User: A lone loop serine sits among the helical residues of a site on the DUF1311 domain-containing protein from Pseudomonadota. How does this 90-residue minibinder meet that site?

Target: MRHGFLCAVATLPWLVSPAAAQSIPRYEVTAYCQQVADVSGGSSMIYNGCMKMEQEAYDTLKTSWPGIPSRMRTYCDDVGKVSGGSYSILKGCLDMESDAAANKQEFKY

Starting binder: NEEFKKIIKELYKRMEPIITDDFKRKLDELMNRIAEEGKVTAEGVYEVLLLFTSRFIAGAGELSEEDIKEVKRNLTKLNKLILKLKKEEQ

In silico complex, binder last:
């Protein structure tokens, strides 16, 4: 009964760490795609096309998400969710920010 | 707002093969209302975004690969503009 107490005490610091907060954000994609379809009278073809585009973007982002810099993830999450939540927009934002980061403007004196 | 007009101009250009008379009427109504209000609001940009997004999904199969890329890029720019405007309106 000697080191069991020490192990329990030593675990407290990592118990407060953010364990699962790093997953891709959860958007209400069905509500978003319904809004898109409603502009055209609630077309099922437009709803299905929207959902297909969203699923493709989500599947791509799910793989790449852990490798994206935290500041970029935070900014583009704000952009992606501002219109109800679109993974296509989230991906578009990340692509544009990644391109800009690779081609930063230099100032000349 | 010059940035808003520039984005709409690019979207219209890239989507020209799939523009319908119904789309033109709806876009003209939205743009006229924005002009009459004298300011570009987050809500106004959002209505325009939904109109372009819906038309794009319906007709993207008729667009070239390059035009599809540029439409997606410019739809992203509209969302960035909405975010900026929402922050200014707070």
């Amino acid at each position: 009964m000697r080191h069991g107490f020490l192990c329990a005490v030593a675990t407290l610091p990592w118990l407060v760490s953010p364990a699962a907060a790093q997953s891709i954000p959860r958007y209400e994609v069905t509500a978003y795609c319904q809004q898109v379809a409603d502009v055209s009278g609630g077309s099922s073809m437009i709803y299905n096309g929207c959902m297909k585009m969203e699923q493709e973007a989500y599947d791509t982002l799910k793989t790449s998400w852990p490798g994206i810099p935290s500041r970029m993830r935070t900014y583009c999450d704000d952009v992606g969710k501002v219109s109800g939540g679109s993974y296509s927009i989230l991906k578009g934002c990340l692509d544009m920010e990644s391109d800009a980061a690779a081609n930063k403007q230099e100032f000349k004196y | 707002n010059e940035e808003f007009k520039k984005i709409i101009k690019e979207l219209y250009k890239r989507m020209e093969p799939i523009i319908t008379d119904d789309f033109k009427r709806k876009l003209d109504e939205l743009m006229n209302r924005i002009a009459e209000e004298g300011k570009v609001t987050a809500e106004g940009v959002y209505e325009v975004l939904l109109l372009f997004t819906s038309r794009f999904i319906a007709g993207a199969g008729e667009l070239s690969e390059e035009d599809i890329k540029e439409v997606k890029r410019n739809l992203t720019k509209l969302n960035k503009l909405i975010l900026k405007l929402k922050k200014e309106e707070q």

Expert: Every structure and effect described here is a prediction, and none draws on a binding measurement. That serine, target S83, forms hydrogen bonds with binder Y46 and N79. The binder's third helix lies across target Q35, V36, V39 and I46, while its fourth covers target V79, V82, I89 and M96. Each design is made from the best design so far and compared with it.

User: What does L83→R do?

Expert: It is predicted to weaken binding greatly. Binder L83, on the fourth helix, rests against target D78, V79 and V82, and with arginine no reliable pose emerges. Although arginine could in principle pair with the aspartate, the valines probably call for a nonpolar neighbor.

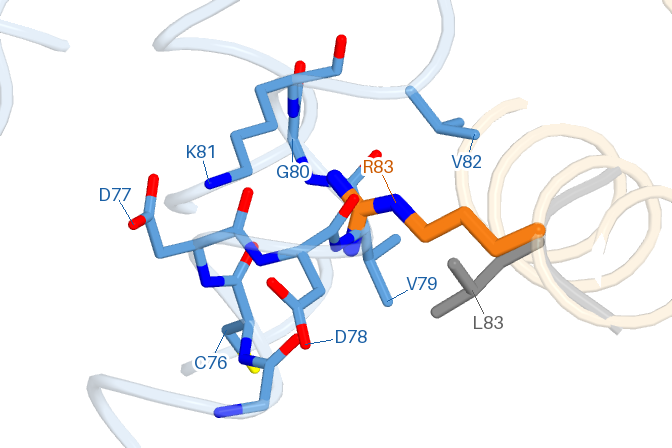
L83→R is shown by target D78, V79 and V82, with the old side chain gray, the new one orange and target residues blue. Each close-up shows one of several predicted models, with close polar atoms joined by dashes; some don't hold up in repeat predictions, and the text doesn't count them.

User: How about L50→E/I57→M, on the third helix?

Expert: The calculation strongly disfavors this pair. Binder L50 covered target Q35, V36 and V39, and I57 covered target I46, G49, C50 and M53. Now the binder shifts, the glutamate finds no lasting partner, and the methionine only grazes target V36. Binder K26 and L51 also lose hold of target V39. Either swap could be responsible.

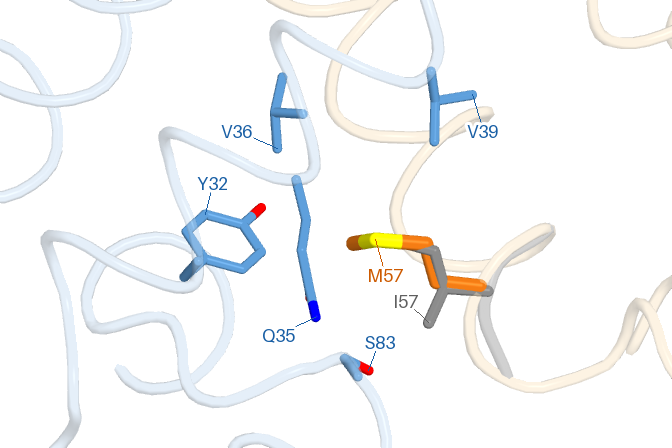
I57→M is shown with target Y32, Q35, V36 and V39.

User: And L50→Y/K77→R?

Expert: This design is predicted to bind far worse. In a displaced pose, the tyrosine lies on target C50 and M53, away from the leucine's old patch, and the arginine does not keep the lysine's contact with target M96. The ring may be too bulky for the original spot, though its effect is not isolated here.

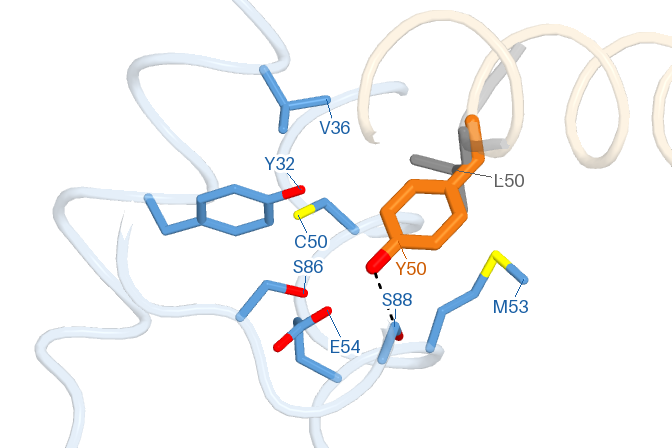
L50→Y appears among target Y32, V36, C50 and M53.

User: What happens with R73→H?

Expert: Predicted binding is essentially unchanged, and the swap is not kept. Histidine leans on target M96 from the fourth helix as arginine did, which suggests that this contact does not require a long, charged side chain.

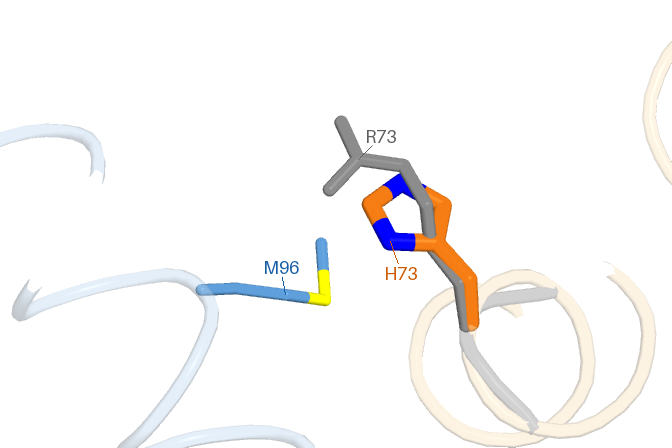
R73→H is drawn beside target M96.

User: What about L51→Y/S54→V?

Expert: It is far inferior by the score. Binder L51 touched target V39, while S54 nestled against target V36 and V39 and formed hydrogen bonds with S40 and the V36 backbone. The new design cannot be placed with confidence. Losing the serine's hydroxyl is a plausible cause, but so is the tyrosine's bulk.

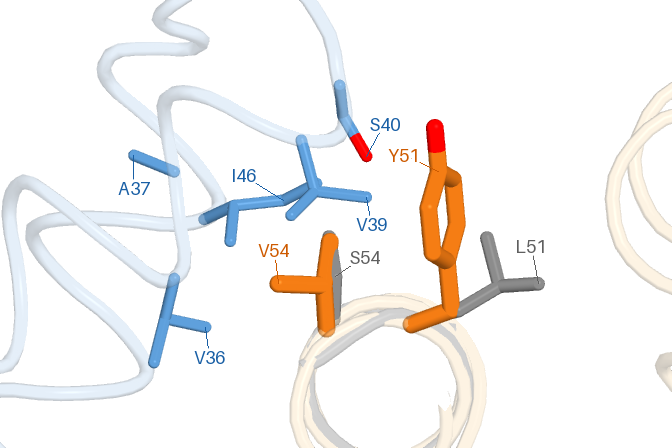
L51→Y/S54→V is shown near target V36, V39 and S40.

User: How does L50→V fare?

Expert: It is predicted to weaken binding. Where leucine spanned target Q35, V36 and V39, valine just brushes V39. Binder Y46 and S54 lose their hydrogen bonds to the target backbone, and binder A58 leaves target I46. Valine is nonpolar too, so the shortfall seems to be one of reach or shape.

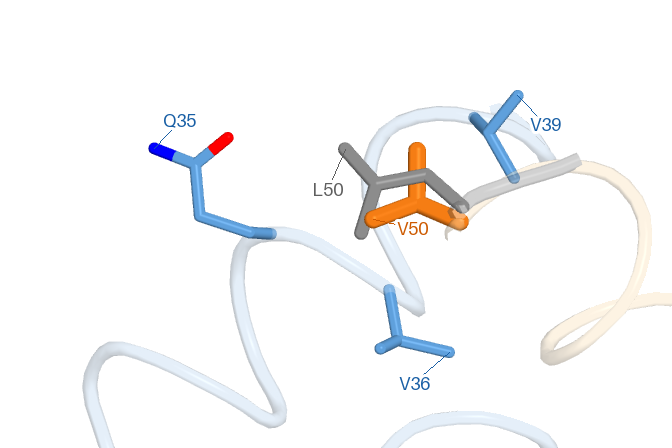
L50→V faces target Q35, V36 and V39.

User: What comes of R73→H/K86→L?

Expert: Binding is predicted to be much worse. Binder R73 and K86 lay against target M96 and V82 respectively, and now there is no dependable pose. Since the histidine alone was neutral, suspicion falls on K86→L or on the combination. The contacts do not explain why leucine would be unwelcome beside a valine.

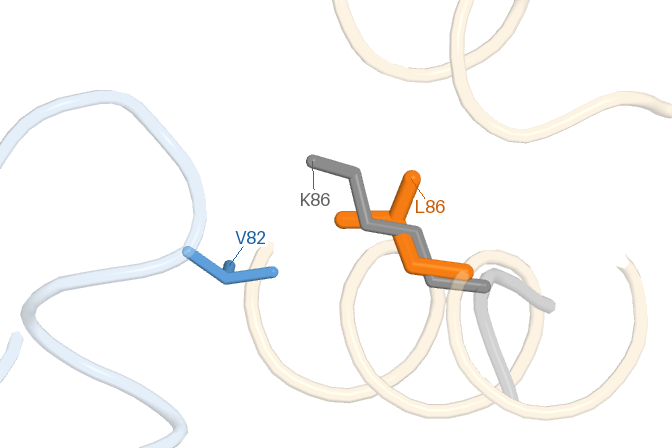
K86→L is drawn next to target V82.

User: And L75→T/L83→V, both on the fourth helix?

Expert: The calculation disfavors it. Threonine settles against target I89, which binder L75 hardly reached, and binder Y46 adds packing on target Q35. Valine at 83 keeps target V79 and V82 but gives up D78. Its shorter reach may be the cost, although the polar threonine could also contribute.

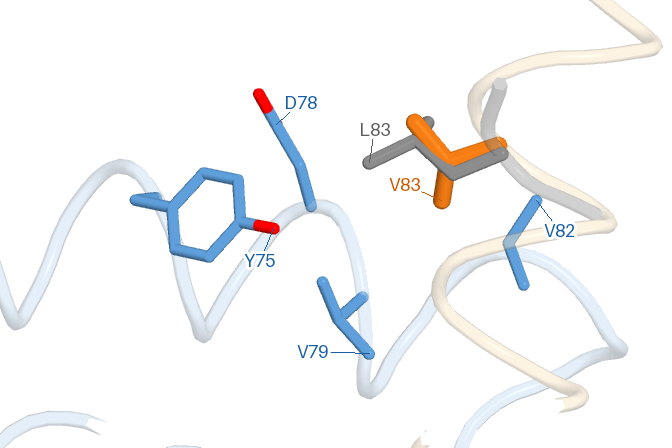
L83→V appears with target Y75, D78, V79 and V82.

User: What does L50→F do?

Expert: This swap is predicted to weaken binding sharply. Leucine's fit against target Q35, V36 and V39 gives way to an uncertain pose. Taken with the valine result, this suggests that being hydrophobic is not enough at binder position 50: a rigid ring appears to fit badly, and a shorter branch falls short.

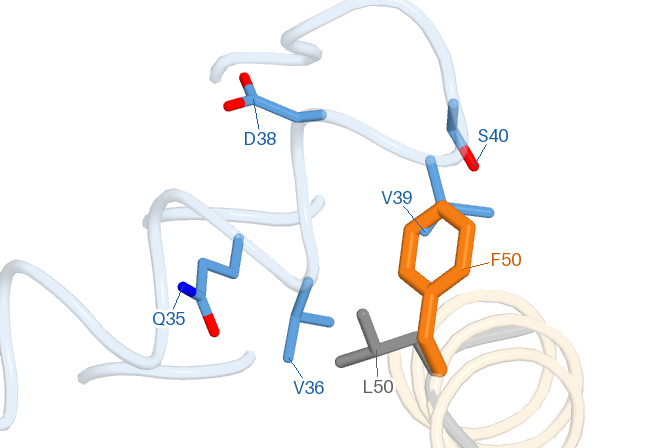
L50→F is shown against target Q35, V36 and V39.

User: How about L50→M/I82→G?

Expert: By the score, it is greatly inferior. Binder L50 sat on the patch around target V36, and binder I82 on target V82; with both replaced, no trustworthy placement is found. Glycine removes a packing side chain and tends to loosen helices, so methionine cannot be judged separately.

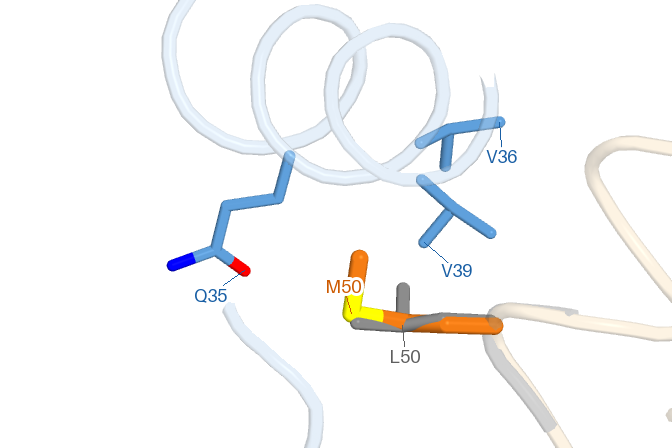
L50→M is drawn with target Q35, V36 and V39.

User: And L50→E/K77→I?

Expert: The pair is heavily disfavored by the calculation. The old residues met the patch around target V36 and target M96 respectively, but the new pose is too uncertain to read. A carboxylate against valines would probably be costly, though neither design containing L50→E tests it alone.

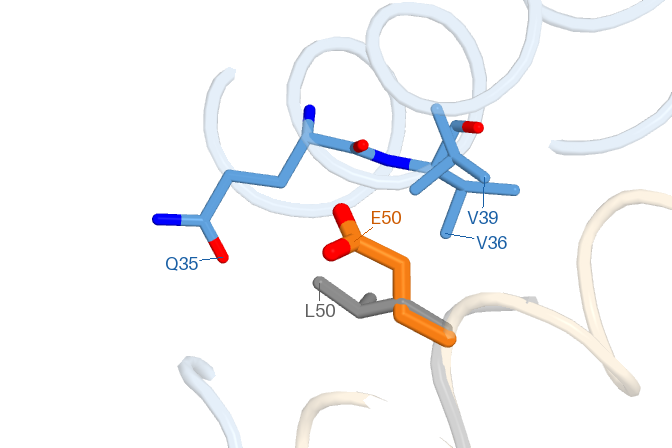
L50→E is shown near target Q35, V36 and V39.

User: What about L50→V/R73→E?

Expert: It is predicted to bind much worse, so the starting binder remains the best design so far. Of leucine's partners, valine retains only target V39, and glutamate scarcely reaches target M96, where arginine rested. Binder L51 and A58 also lose their packing. The drop exceeds that of L50→V alone, suggesting that the glutamate adds a cost in this setting.

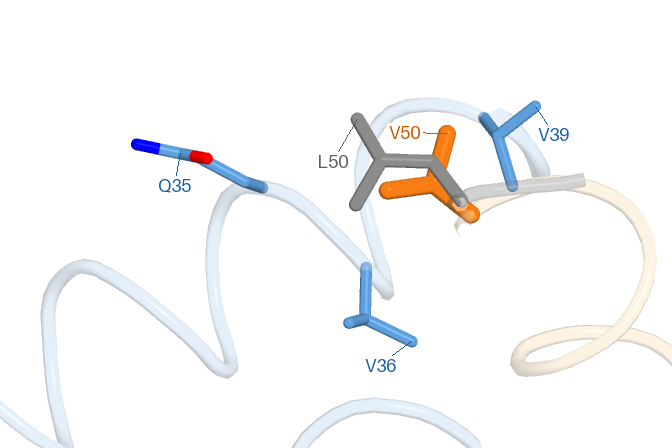
L50→V appears beside target Q35, V36 and V39.

User: How does I82→L fare?

Expert: It is predicted to strengthen binding, and this becomes the best design so far. Isoleucine, on the fourth helix, touched only target V82, while leucine reaches target S83 as well. Moving the branch farther from the backbone may suit both this surface and the binder's helix. The gain comes even though binder Y46 loses its hydrogen bond to the target S83 backbone and binder L50 leaves target V36.

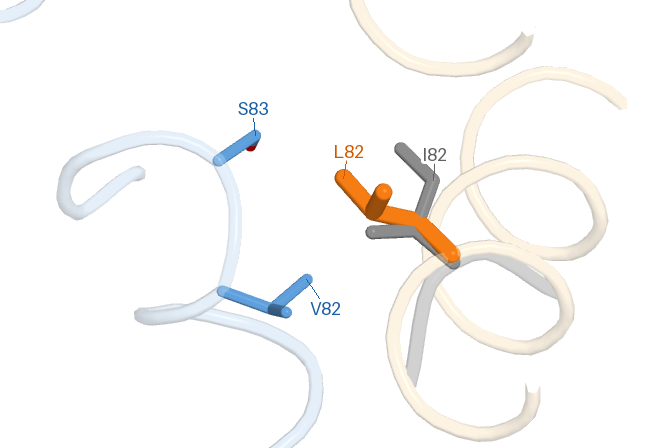
I82→L is shown with target V82 and S83.

User: With L82 carried forward, what does L83→A do?

Expert: The calculation strongly disfavors it. Alanine's methyl group is unlikely to span target D78, V79 and V82 as leucine did, and no convincing pose remains. Together with the arginine and valine designs, this points to a need for both length and nonpolar character at binder position 83.

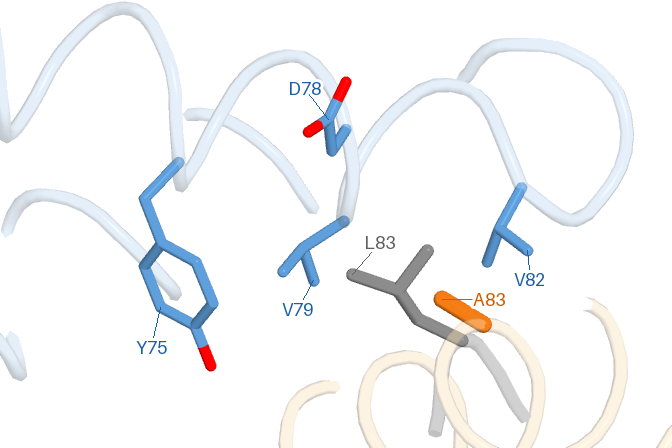
L83→A faces target Y75, D78, V79 and V82.

User: And S54→A/N79→Q?

Expert: This design is far inferior by the score. Alanine lacks the serine's hydrogen bonds and only skims target V36, V39, S40 and I46. Glutamine keeps the asparagine's links to target S83 and I89, and trades target V82 for V79, where it adds a backbone hydrogen bond. Binder L50 regains target V36, but binder L82 slips off target S83. The missing hydroxyl may outweigh the new bond, though either swap could be at fault.

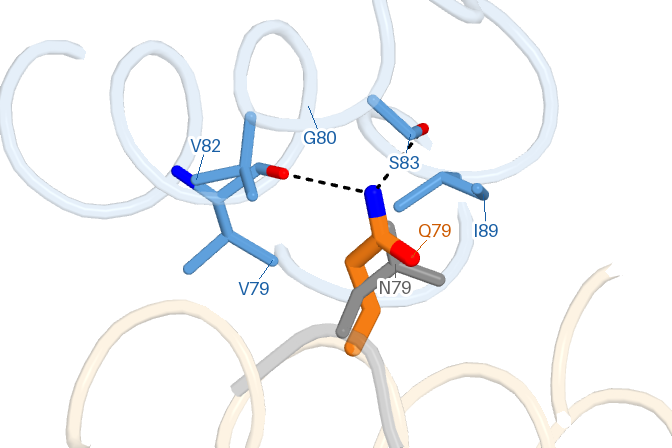
N79→Q is drawn among target V79, V82, S83 and I89.

User: What happens with S54→N?

Expert: It is predicted to weaken binding severely. Serine bonded to target S40 and the V36 backbone, whereas the asparagine design has no well-defined pose. Asparagine can form hydrogen bonds too, so the spot probably demands serine's small size or the geometry of its hydroxyl.

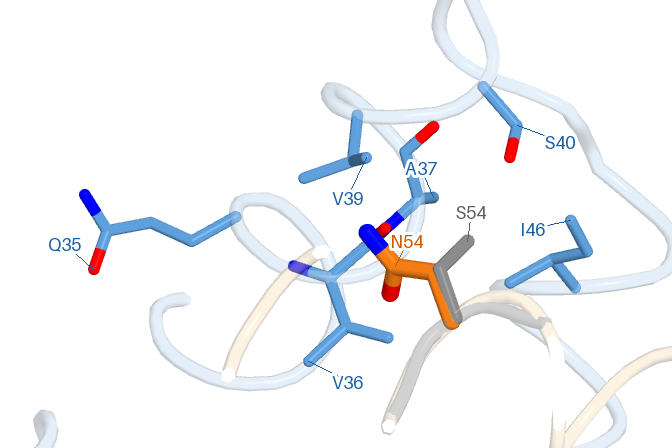
S54→N appears near target V36, V39, S40 and I46.

User: How about R73→Q/L82→M?

Expert: Much worse binding is predicted. Binder R73 lay on target M96 and binder L82 on target V82 and S83, and the altered binder cannot be positioned reliably. Flexible methionine may fit less snugly than leucine, but there are no new contacts to show which swap matters.

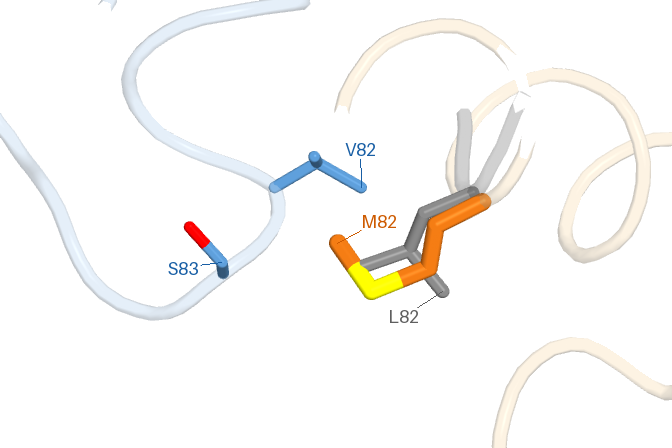
L82→M is shown beside target V82 and S83.

User: What about Y46→K/K80→M?

Expert: The calculation favors it, and both swaps are kept. On the third helix, lysine preserves the tyrosine's hydrogen bond to target Q35 and its contact with target S83. On the fourth, binder K80 touched target Y75 and V79 and formed a salt bridge with E97; methionine instead lies against target V79, C93 and M96. Binder L50 also gains target Q35 and loses V39. Nonpolar packing may more than repay the lost salt bridge, but neither swap can be credited alone.

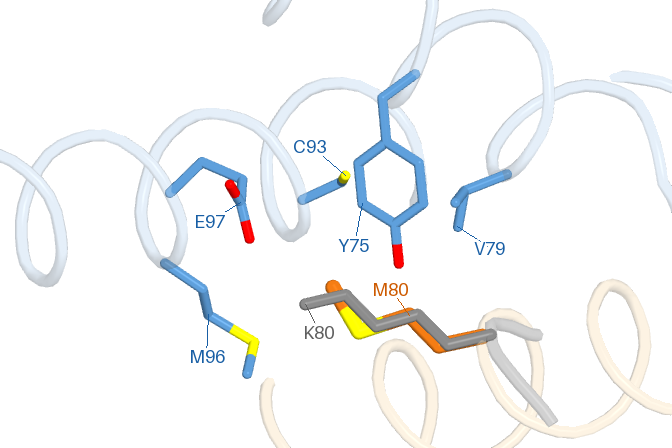
K80→M is drawn with target Y75, V79, C93, M96 and E97.

User: Where does that leave the binder?

Expert: The best design overall carries Y46→K/K80→M/I82→L. It is predicted to bind far better than the start, and its interface is modelled with confidence.

Final binder: NEEFKKIIKELYKRMEPIITDDFKRKLDELMNRIAEEGKVTAEGVKEVLLLFTSRFIAGAGELSEEDIKEVKRNLTKLNMLLLKLKKEEQ

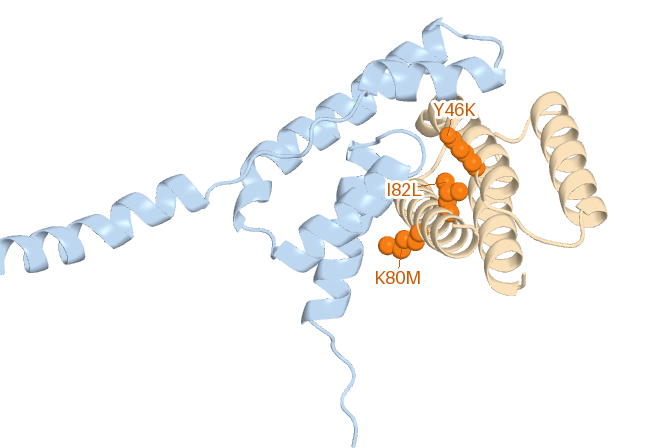
The whole complex shows the target in pale blue and the binder in pale orange, with the side chains from Y46→K/K80→M/I82→L as orange spheres.

User: What does this target want from a binder?

Expert: The predictions favor closely fitted nonpolar side chains on two helices, with well-placed hydrogen bonds among them. On the binder's third helix, they favor leucine at 50 by target Q35, and serine at 54 against target V36, V39 and S40. Binder I57 covers the patch around target I46, though it was never changed alone.

On the fourth helix, they favor leucine at 82 for target V82 and S83, and leucine at 83 for target D78, V79 and V82. Methionine at binder 80, facing target C93 and M96, is favored in combination with lysine at 46, which maintains the bond to target Q35. Binder position 73 accepts arginine or histidine.

The clearest things to avoid, by these predictions, are valine or phenylalanine at binder 50, asparagine at 54, and arginine or alanine at 83. Glutamate at 50, loss of the hydroxyl at 54, glycine or methionine at 82 and leucine at 86 also look unfavorable, although that evidence comes only from paired swaps.